Mutating a helical minibinder against a Bacillus zinc ribbon protein

The target, a zinc ribbon domain-containing protein from the Bacillus cereus group: MQEDISLRLSSCMKCGNDDFSDIATHCKKCGTYLYNPCADSDNLCHHVNPPDAYYCELCGSETFLLLESAEQAQMDPADFVAMQLSGV

The starting binder, 89 residues long: SLRRAEEAIAELEAAVRKYAGSSPLMRAVAFNEVRRRFRGTPEGDILREVLREYLERAISVSPEERHALQILYVEKAIRRLKERRRALQ

Co-folded model of the target and the binder:
Amino acid sequence: MQEDISLRLSSCMKCGNDDFSDIATHCKKCGTYLYNPCADSDNLCHHVNPPDAYYCELCGSETFLLLESAEQAQMDPADFVAMQLSGV
Amino acid sequence: SLRRAEEAIAELEAAVRKYAGSSPLMRAVAFNEVRRRFRGTPEGDILREVLREYLERAISVSPEERHALQILYVEKAIRRLKERRRALQ
């Protein structure tokens, strides 16, 4: 079953590529999945979340978007979110 | 141990009180923080089992129904932790 394309990221979370075909599910440059699933550490939740969500709307776990964004910023996920909320 | 069960109950009840008027997302995040804190313990196993049960129902309900469902499952988690505390006494 194909995911709702409205949930697809507009650019690759890992490499930033934004050149995707209408049917793409993975980045053609780095192979990264273009949707934002829950990164539940117990592997119970696989919900695909909105493309701007840092936390899963079902279970509150981090999303892959948050984990990748925090890793690139070299921050713990919680610190990254706190930084985003401070408006700078 | 009995102390850990008491701590898990206290943390979950405090989270419920703190986020009573908050969005379903904020409440879900708070529950996950408690579950993470107790991961690898019997109390954490209880929270994981409750989460699994919740997820089985949450995928088939509307966002508004999910709000009510979250409340019920947090109450279930607290109840099960209290049963464990009682068994340890």

The site lay in the target's loops and offered two kinds of surface. Target Asp40, Ser41, Asp42, Ser61 and Glu62 made a polar, acidic patch, met by binder Asn32, Arg35, Arg36 and Arg39. Target Leu44, Cys45, Tyr55, Leu58, Cys59 and Gly60 made a more hydrophobic surface, covered mostly by binder helices 2 and 3.

All structures and binding effects here were computed, and none was measured. Each trial mutated the best binder so far, called the parent, and was compared with it.

1. L25Y/R48E/L55M was predicted to impair binding. The variant had no reliable pose, so only the parent's contacts offered clues. Binder Leu25 had rested on target Tyr55, Arg48 on target Asp42 and Leu44, and Leu55 on target Leu44, Cys45 and Leu58. A glutamate near Asp42 may have been repelled, but the three effects could not be separated.

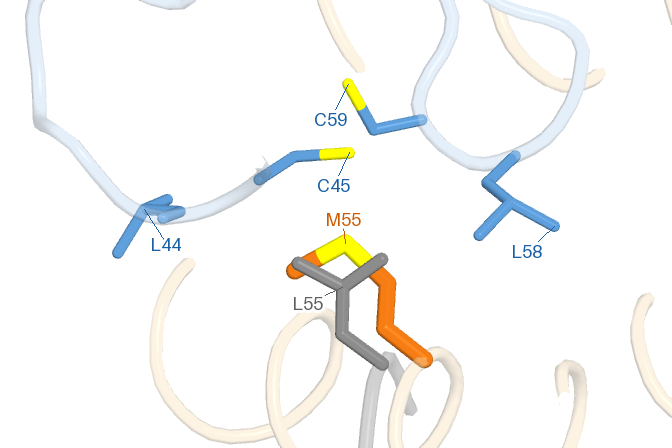
L55M beside target Leu44, Cys45, Leu58 and Cys59, with the old side chain gray, the new one orange and target residues blue. The close-ups each come from a single predicted structure, whose polar contacts are dashed; the text counts only contacts that most of the models share.

2. Q70R, in helix 4, was predicted to impair binding. The glutamine had only grazed target Leu58, whereas the arginine hydrogen-bonded to its backbone. Elsewhere, binder Asn32 gained bonds to the target backbone and binder Arg39 lost one to target Ser41. These exchanges did not clearly explain the decline.

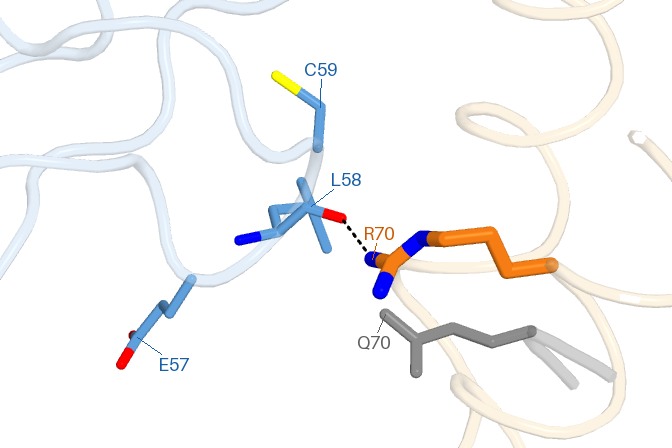
Q70R beside target Glu57, Leu58 and Cys59.

3. L25I/R27F/R39E was predicted to impair binding severely. No dependable pose emerged. Binder Leu25 had touched target Tyr55, and Arg27 had no steady partner. Charge reversal at binder Arg39 was the likeliest culprit, since it put an acid where the arginine had hydrogen-bonded to target Ser41 and formed a salt bridge with Asp42.

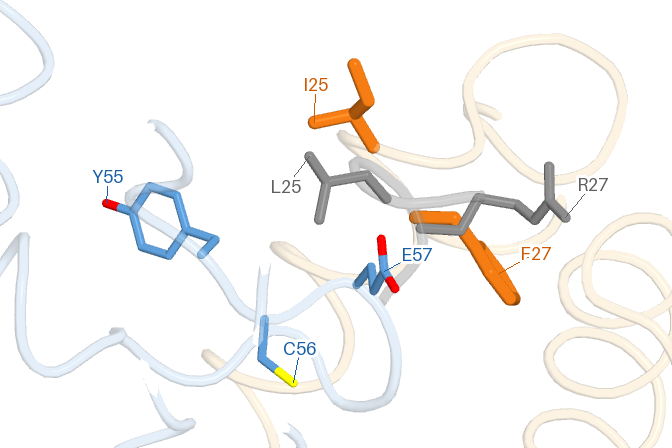
L25I and R27F overlaid on the parent's pose, with target Tyr55, Cys56 and Glu57.

4. E7R/I59K/L72A left predicted binding essentially unchanged, and the parent was kept. Binder positions 7 and 72 made no lasting target contact before or after, and Lys59 gave up only the isoleucine's faint touch on target Leu58. Small gains and losses elsewhere apparently balanced.

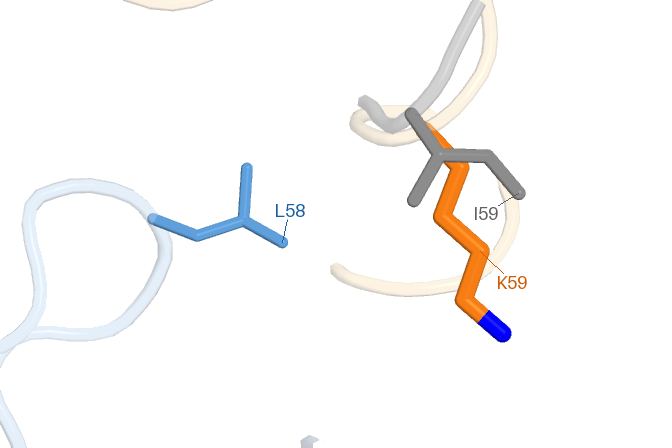
I59K near target Leu58.

5. A28I/D45E/L55A was predicted to impair binding. The complex could not be modelled with confidence. Alanine at binder position 55 would remove most of a side chain that had covered target Leu44, Cys45 and Leu58, while isoleucine at 28 might crowd target Cys59. Binder Asp45 had no regular target contact.

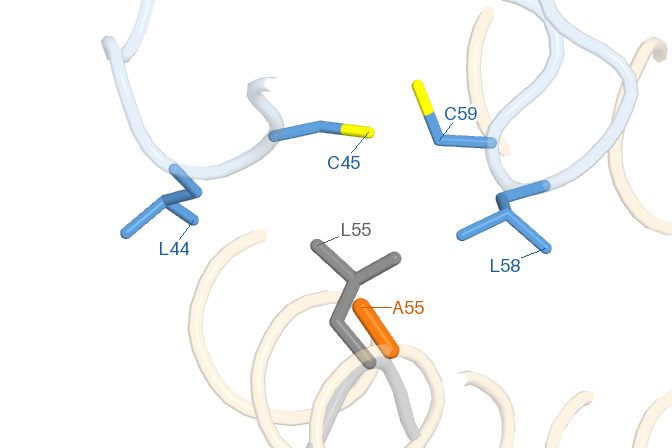
L55A overlaid on the parent's pose, with target Leu44, Cys45, Leu58 and Cys59.

6. V29W, in helix 2, was predicted to impair binding. The valine had fitted against both target Tyr55 and Gly60, but the tryptophan kept only Tyr55. Glycine lets a neighbor approach the backbone closely, and the bulky indole was probably the wrong shape for that space.

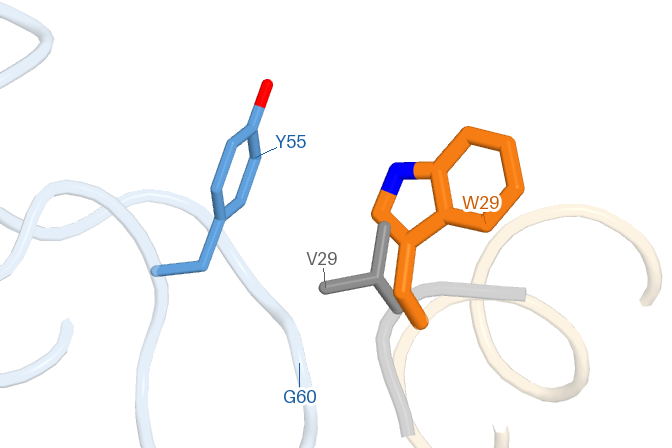
V29W beside target Tyr55 and Gly60.

7. R66W, in helix 4, was predicted to improve binding and became the parent. The arginine had reached only target Leu58, while the tryptophan lay against His47, Glu57 and Leu58. Its broad, flat ring probably covered this surface better than a flexible charged chain. Binder Tyr54 also gained packing against target Leu58, and binder Gln70 a hydrogen bond to that residue's backbone.

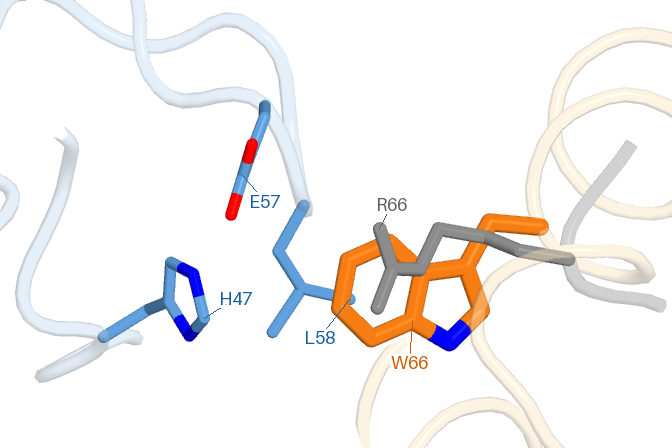
R66W beside target His47, Glu57 and Leu58.

8. E33F, in helix 2, was predicted to impair binding. The glutamate had merely brushed target Ala78, and the phenylalanine found no steady partner. So small a contact change explained little, though leaving a hydrophobic ring exposed may have carried a cost.

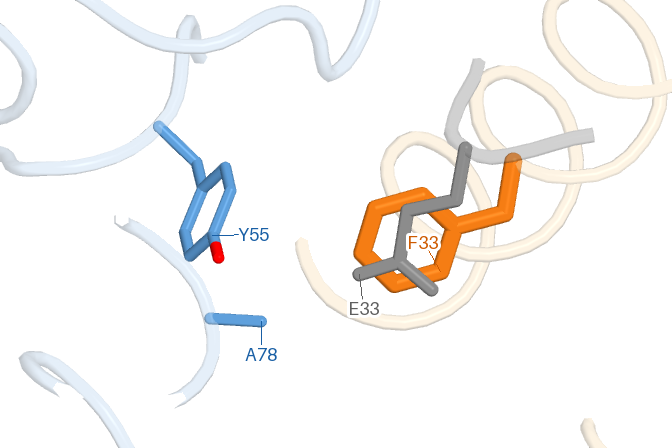
E33F near target Tyr55 and Ala78.

9. R36G made little difference to predicted binding and was not carried forward. The glycine lost both the packing and the salt bridge with target Glu62, and binder Gln70 lost its bond to the backbone of target Leu58. The Glu62 ion pair therefore seemed dispensable, as solvent-exposed ones often are.

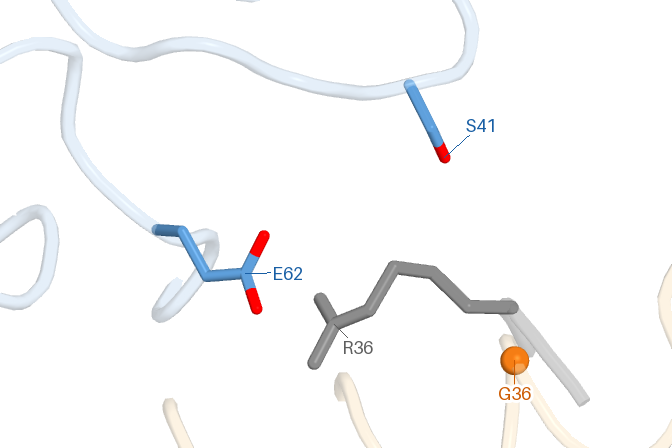
R36G near target Ser41 and Glu62.

10. E7R/K18E/E33R was predicted to impair binding greatly. No credible pose was found, although these three charge reversals had little direct contact to disturb: only binder Glu33 had skimmed the target, at Ala78. E7R had been tolerated in trial 4, which cast suspicion on the other two or on the combination.

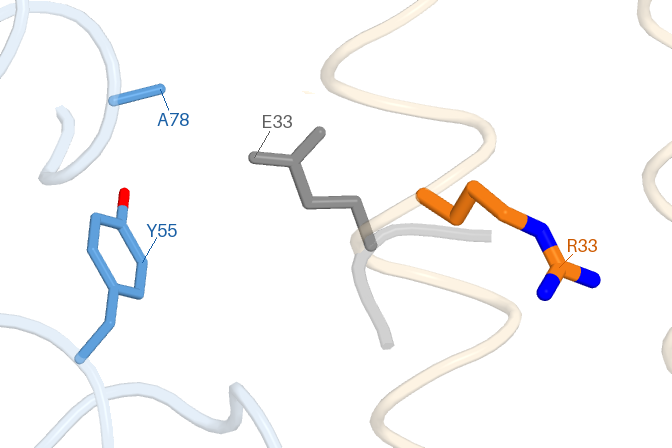
E33R near target Tyr55 and Ala78.

11. L51P was predicted to impair binding sharply. The leucine had leaned on target Leu44 from within helix 3, and the variant gave no trustworthy pose. Proline lacks the amide hydrogen that a helix needs, so it probably distorted the segment that also carried binder Tyr54 and Leu55.

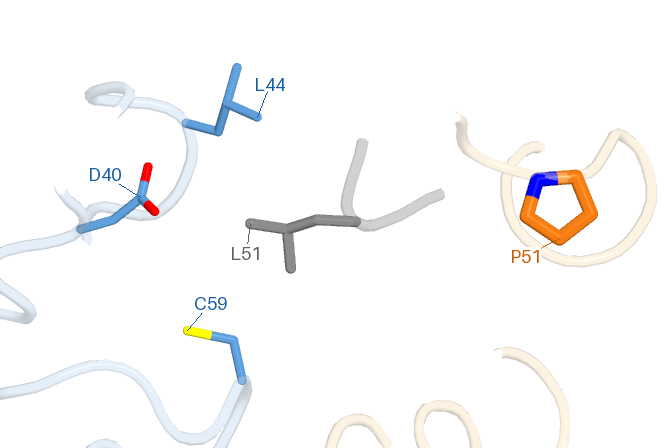
L51P overlaid on the parent's pose, with target Asp40, Leu44 and Cys59.

12. R36K/R39M/Y54K was predicted to impair binding heavily. The binder could not be placed reliably. Binder Arg36, the partner of target Glu62, had already seemed expendable, making the other mutations more suspect. Methionine could not reproduce the salt bridge from Arg39 to target Asp42. Lysine removed the Tyr54 ring, which had covered target Leu58 and Cys59 while its hydroxyl bonded to the Leu58 backbone.

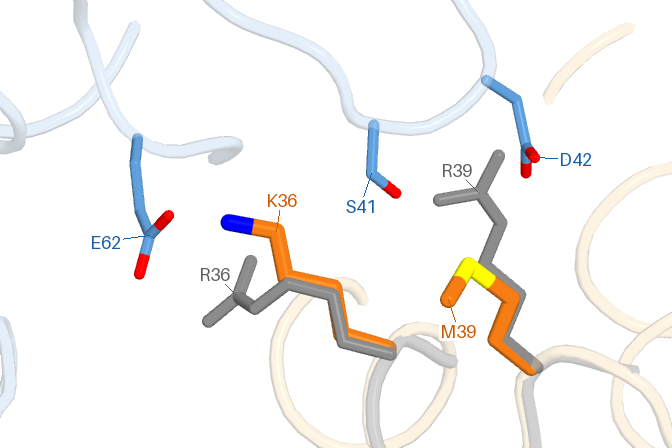
R36K and R39M overlaid on the parent's pose, with target Ser41, Asp42 and Glu62.

13. R52Q, in helix 3, was predicted to impair binding. Glutamine still touched target Leu44, as arginine had, but binder Arg35 lost its hydrogen bond to target Ser61. That indirect loss, or the removal of positive charge near an acidic loop, may have been responsible.

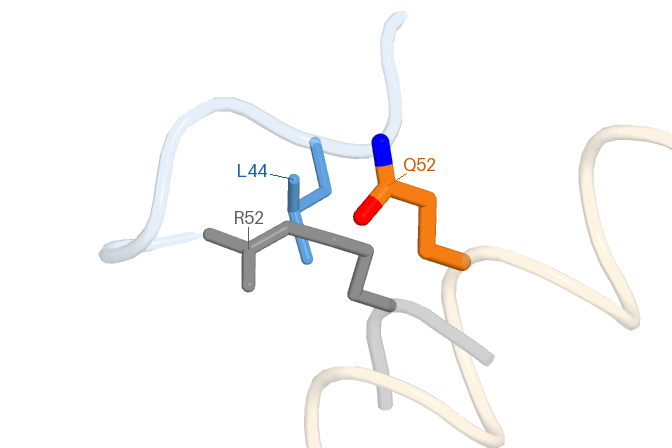
R52Q beside target Leu44.

14. L25R/Y54I/L55D was predicted to impair binding drastically. The variant's pose was uncertain. In this parent, binder Leu25 lay against target Glu57, while binder Tyr54 and Leu55 together enclosed target Leu58. Isoleucine removed the tyrosine's hydrogen-bonding group, and aspartate put a charge where the leucine had met a hydrophobic surface. Either could have outweighed any attraction between the new arginine and Glu57.

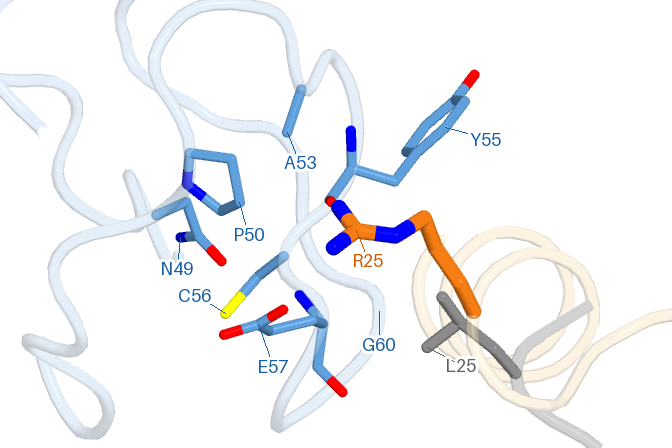
L25R overlaid on the parent's pose, with target residues including Tyr55, Cys56, Glu57 and Gly60.

15. M26F/A58V/W66R was predicted to impair binding substantially. The restored arginine lost target His47 and Glu57 and scarcely reached Leu58. Binder position 26 stayed clear of the target, and position 58 remained marginal. Binder Asn32, Arg35 and Arg39 also lost contacts with target serines. The result agreed with trial 7, although the reversal alone may not have accounted for its size.

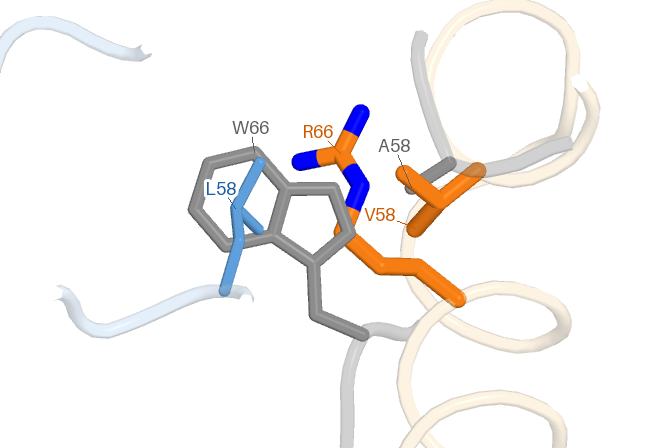
W66R and A58V near target Leu58, with the parent overlaid on the variant's pose.

16. A8M/F31L/I59K was predicted to improve binding and became the parent. None of these positions contacted the target steadily before or after, and some packing against target Ser41, Leu44 and Gly60 was lost elsewhere, so the contacts did not explain the gain. I59K had been part of a neutral set in trial 4. A change in the binder's internal packing through Met8 or Leu31 was possible but untested.

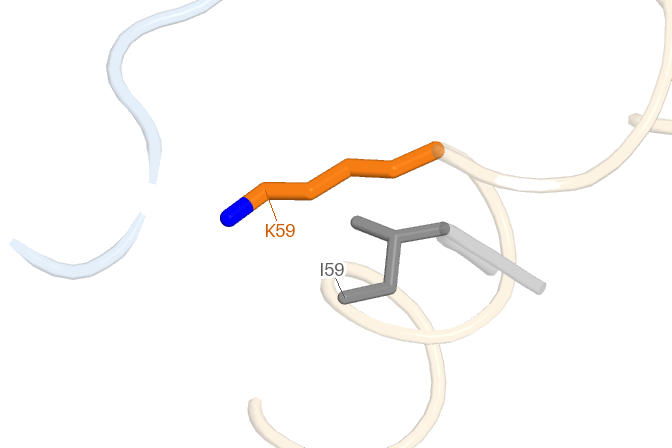
I59K, with no target residue close enough to be drawn.

17. R39E/L51F/L55Y was predicted to impair binding severely. No convincing pose remained. As in trial 3, a glutamate replaced the arginine that had engaged target Ser41 and Asp42. The two aromatic rings may also have been too large for the surface around target Leu44, which binder Leu51 had lightly touched and Leu55 had covered.

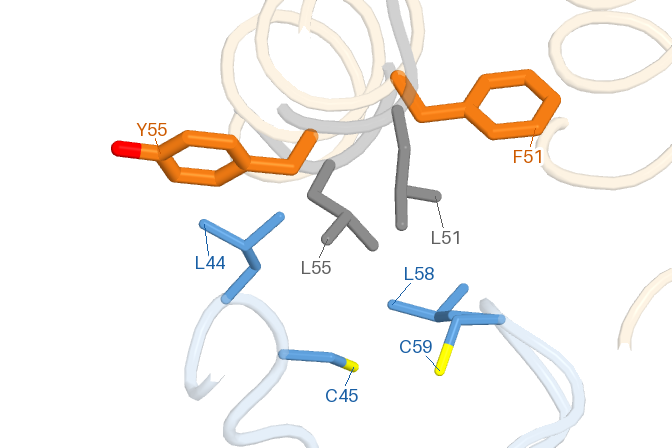
L55Y and L51F overlaid on the parent's pose, with target Leu44, Cys45, Leu58 and Cys59.

18. R17E/V50A/Q70R was predicted to impair binding greatly. The contacts gave no reason: binder positions 17 and 50 stayed off the target, and arginine at 70 kept the glutamine's bond to the backbone of target Leu58. Q70R had been unfavorable alone in trial 2, and the other mutations may have unsettled the binder's fold.

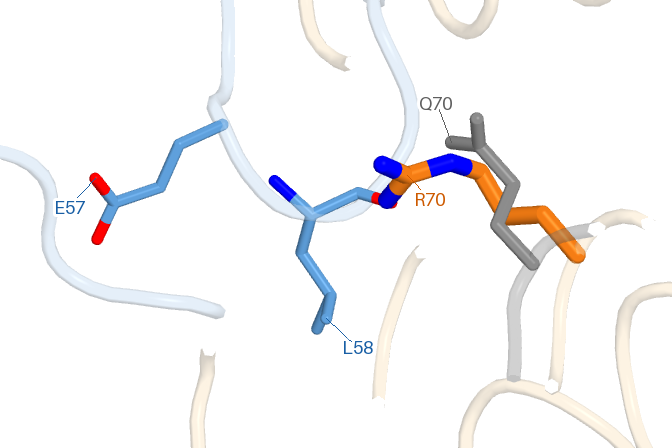
Q70R beside target Glu57 and Leu58.

19. V29P was predicted to impair binding sharply. Proline still met target Tyr55, as valine had, but the pose shifted, and binder Asn32 lost its packing on target Gly60 and its hydrogen bond to Ser61. A distortion of helix 2 probably displaced the asparagine, which sat one turn along.

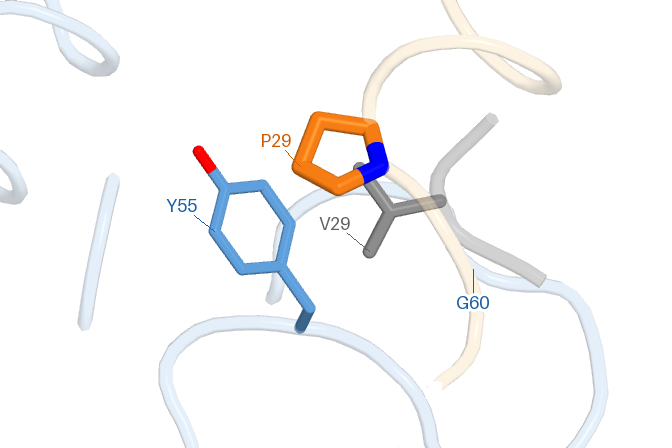
V29P beside target Tyr55 and Gly60.

The best design came from trial 16 and carried A8M/F31L/I59K/R66W. It was predicted to bind far better than the starting binder, with a confidently modelled interface.

Its sequence: SLRRAEEMIAELEAAVRKYAGSSPLMRAVALNEVRRRFRGTPEGDILREVLREYLERAKSVSPEEWHALQILYVEKAIRRLKERRRALQ

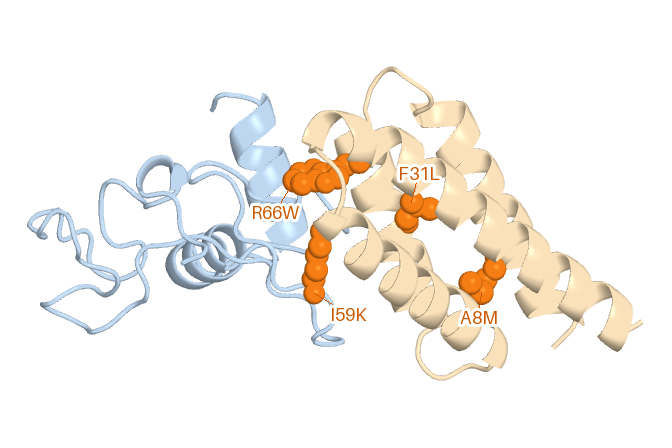
The final complex, with the target pale blue, the binder pale orange and the side chains that differ from the start as orange spheres.

Against this target, the predictions favored close packing around target Leu58. Binder Tyr54, Leu55, Ala58 and Trp66 surrounded it, and Tyr54 and Gln70 hydrogen-bonded to its backbone. The clearest single gain was a large aromatic at binder position 66, extending to target His47 and Glu57. Moderately sized aliphatic residues at binder positions 25 and 29 suited target Tyr55, as leucine at 55 suited target Leu44 and Cys45, though positions 25 and 55 were only changed alongside others.

At the polar patch, the predictions favored keeping binder Arg35 and Arg39 opposite target Asp40 and Asp42, with Asn32 bonded to target Ser61. That advice rested on recurring contacts and, for Arg39, on combined mutations. Arginine was also preferred to glutamine at binder position 52, whereas Arg36 could be spared.

The predictions disfavored proline in the contacting helices, tryptophan at binder position 29, phenylalanine at 33 and arginine at 70. Acids at 39, 48 or 55 were also best avoided, although each appeared only in combination.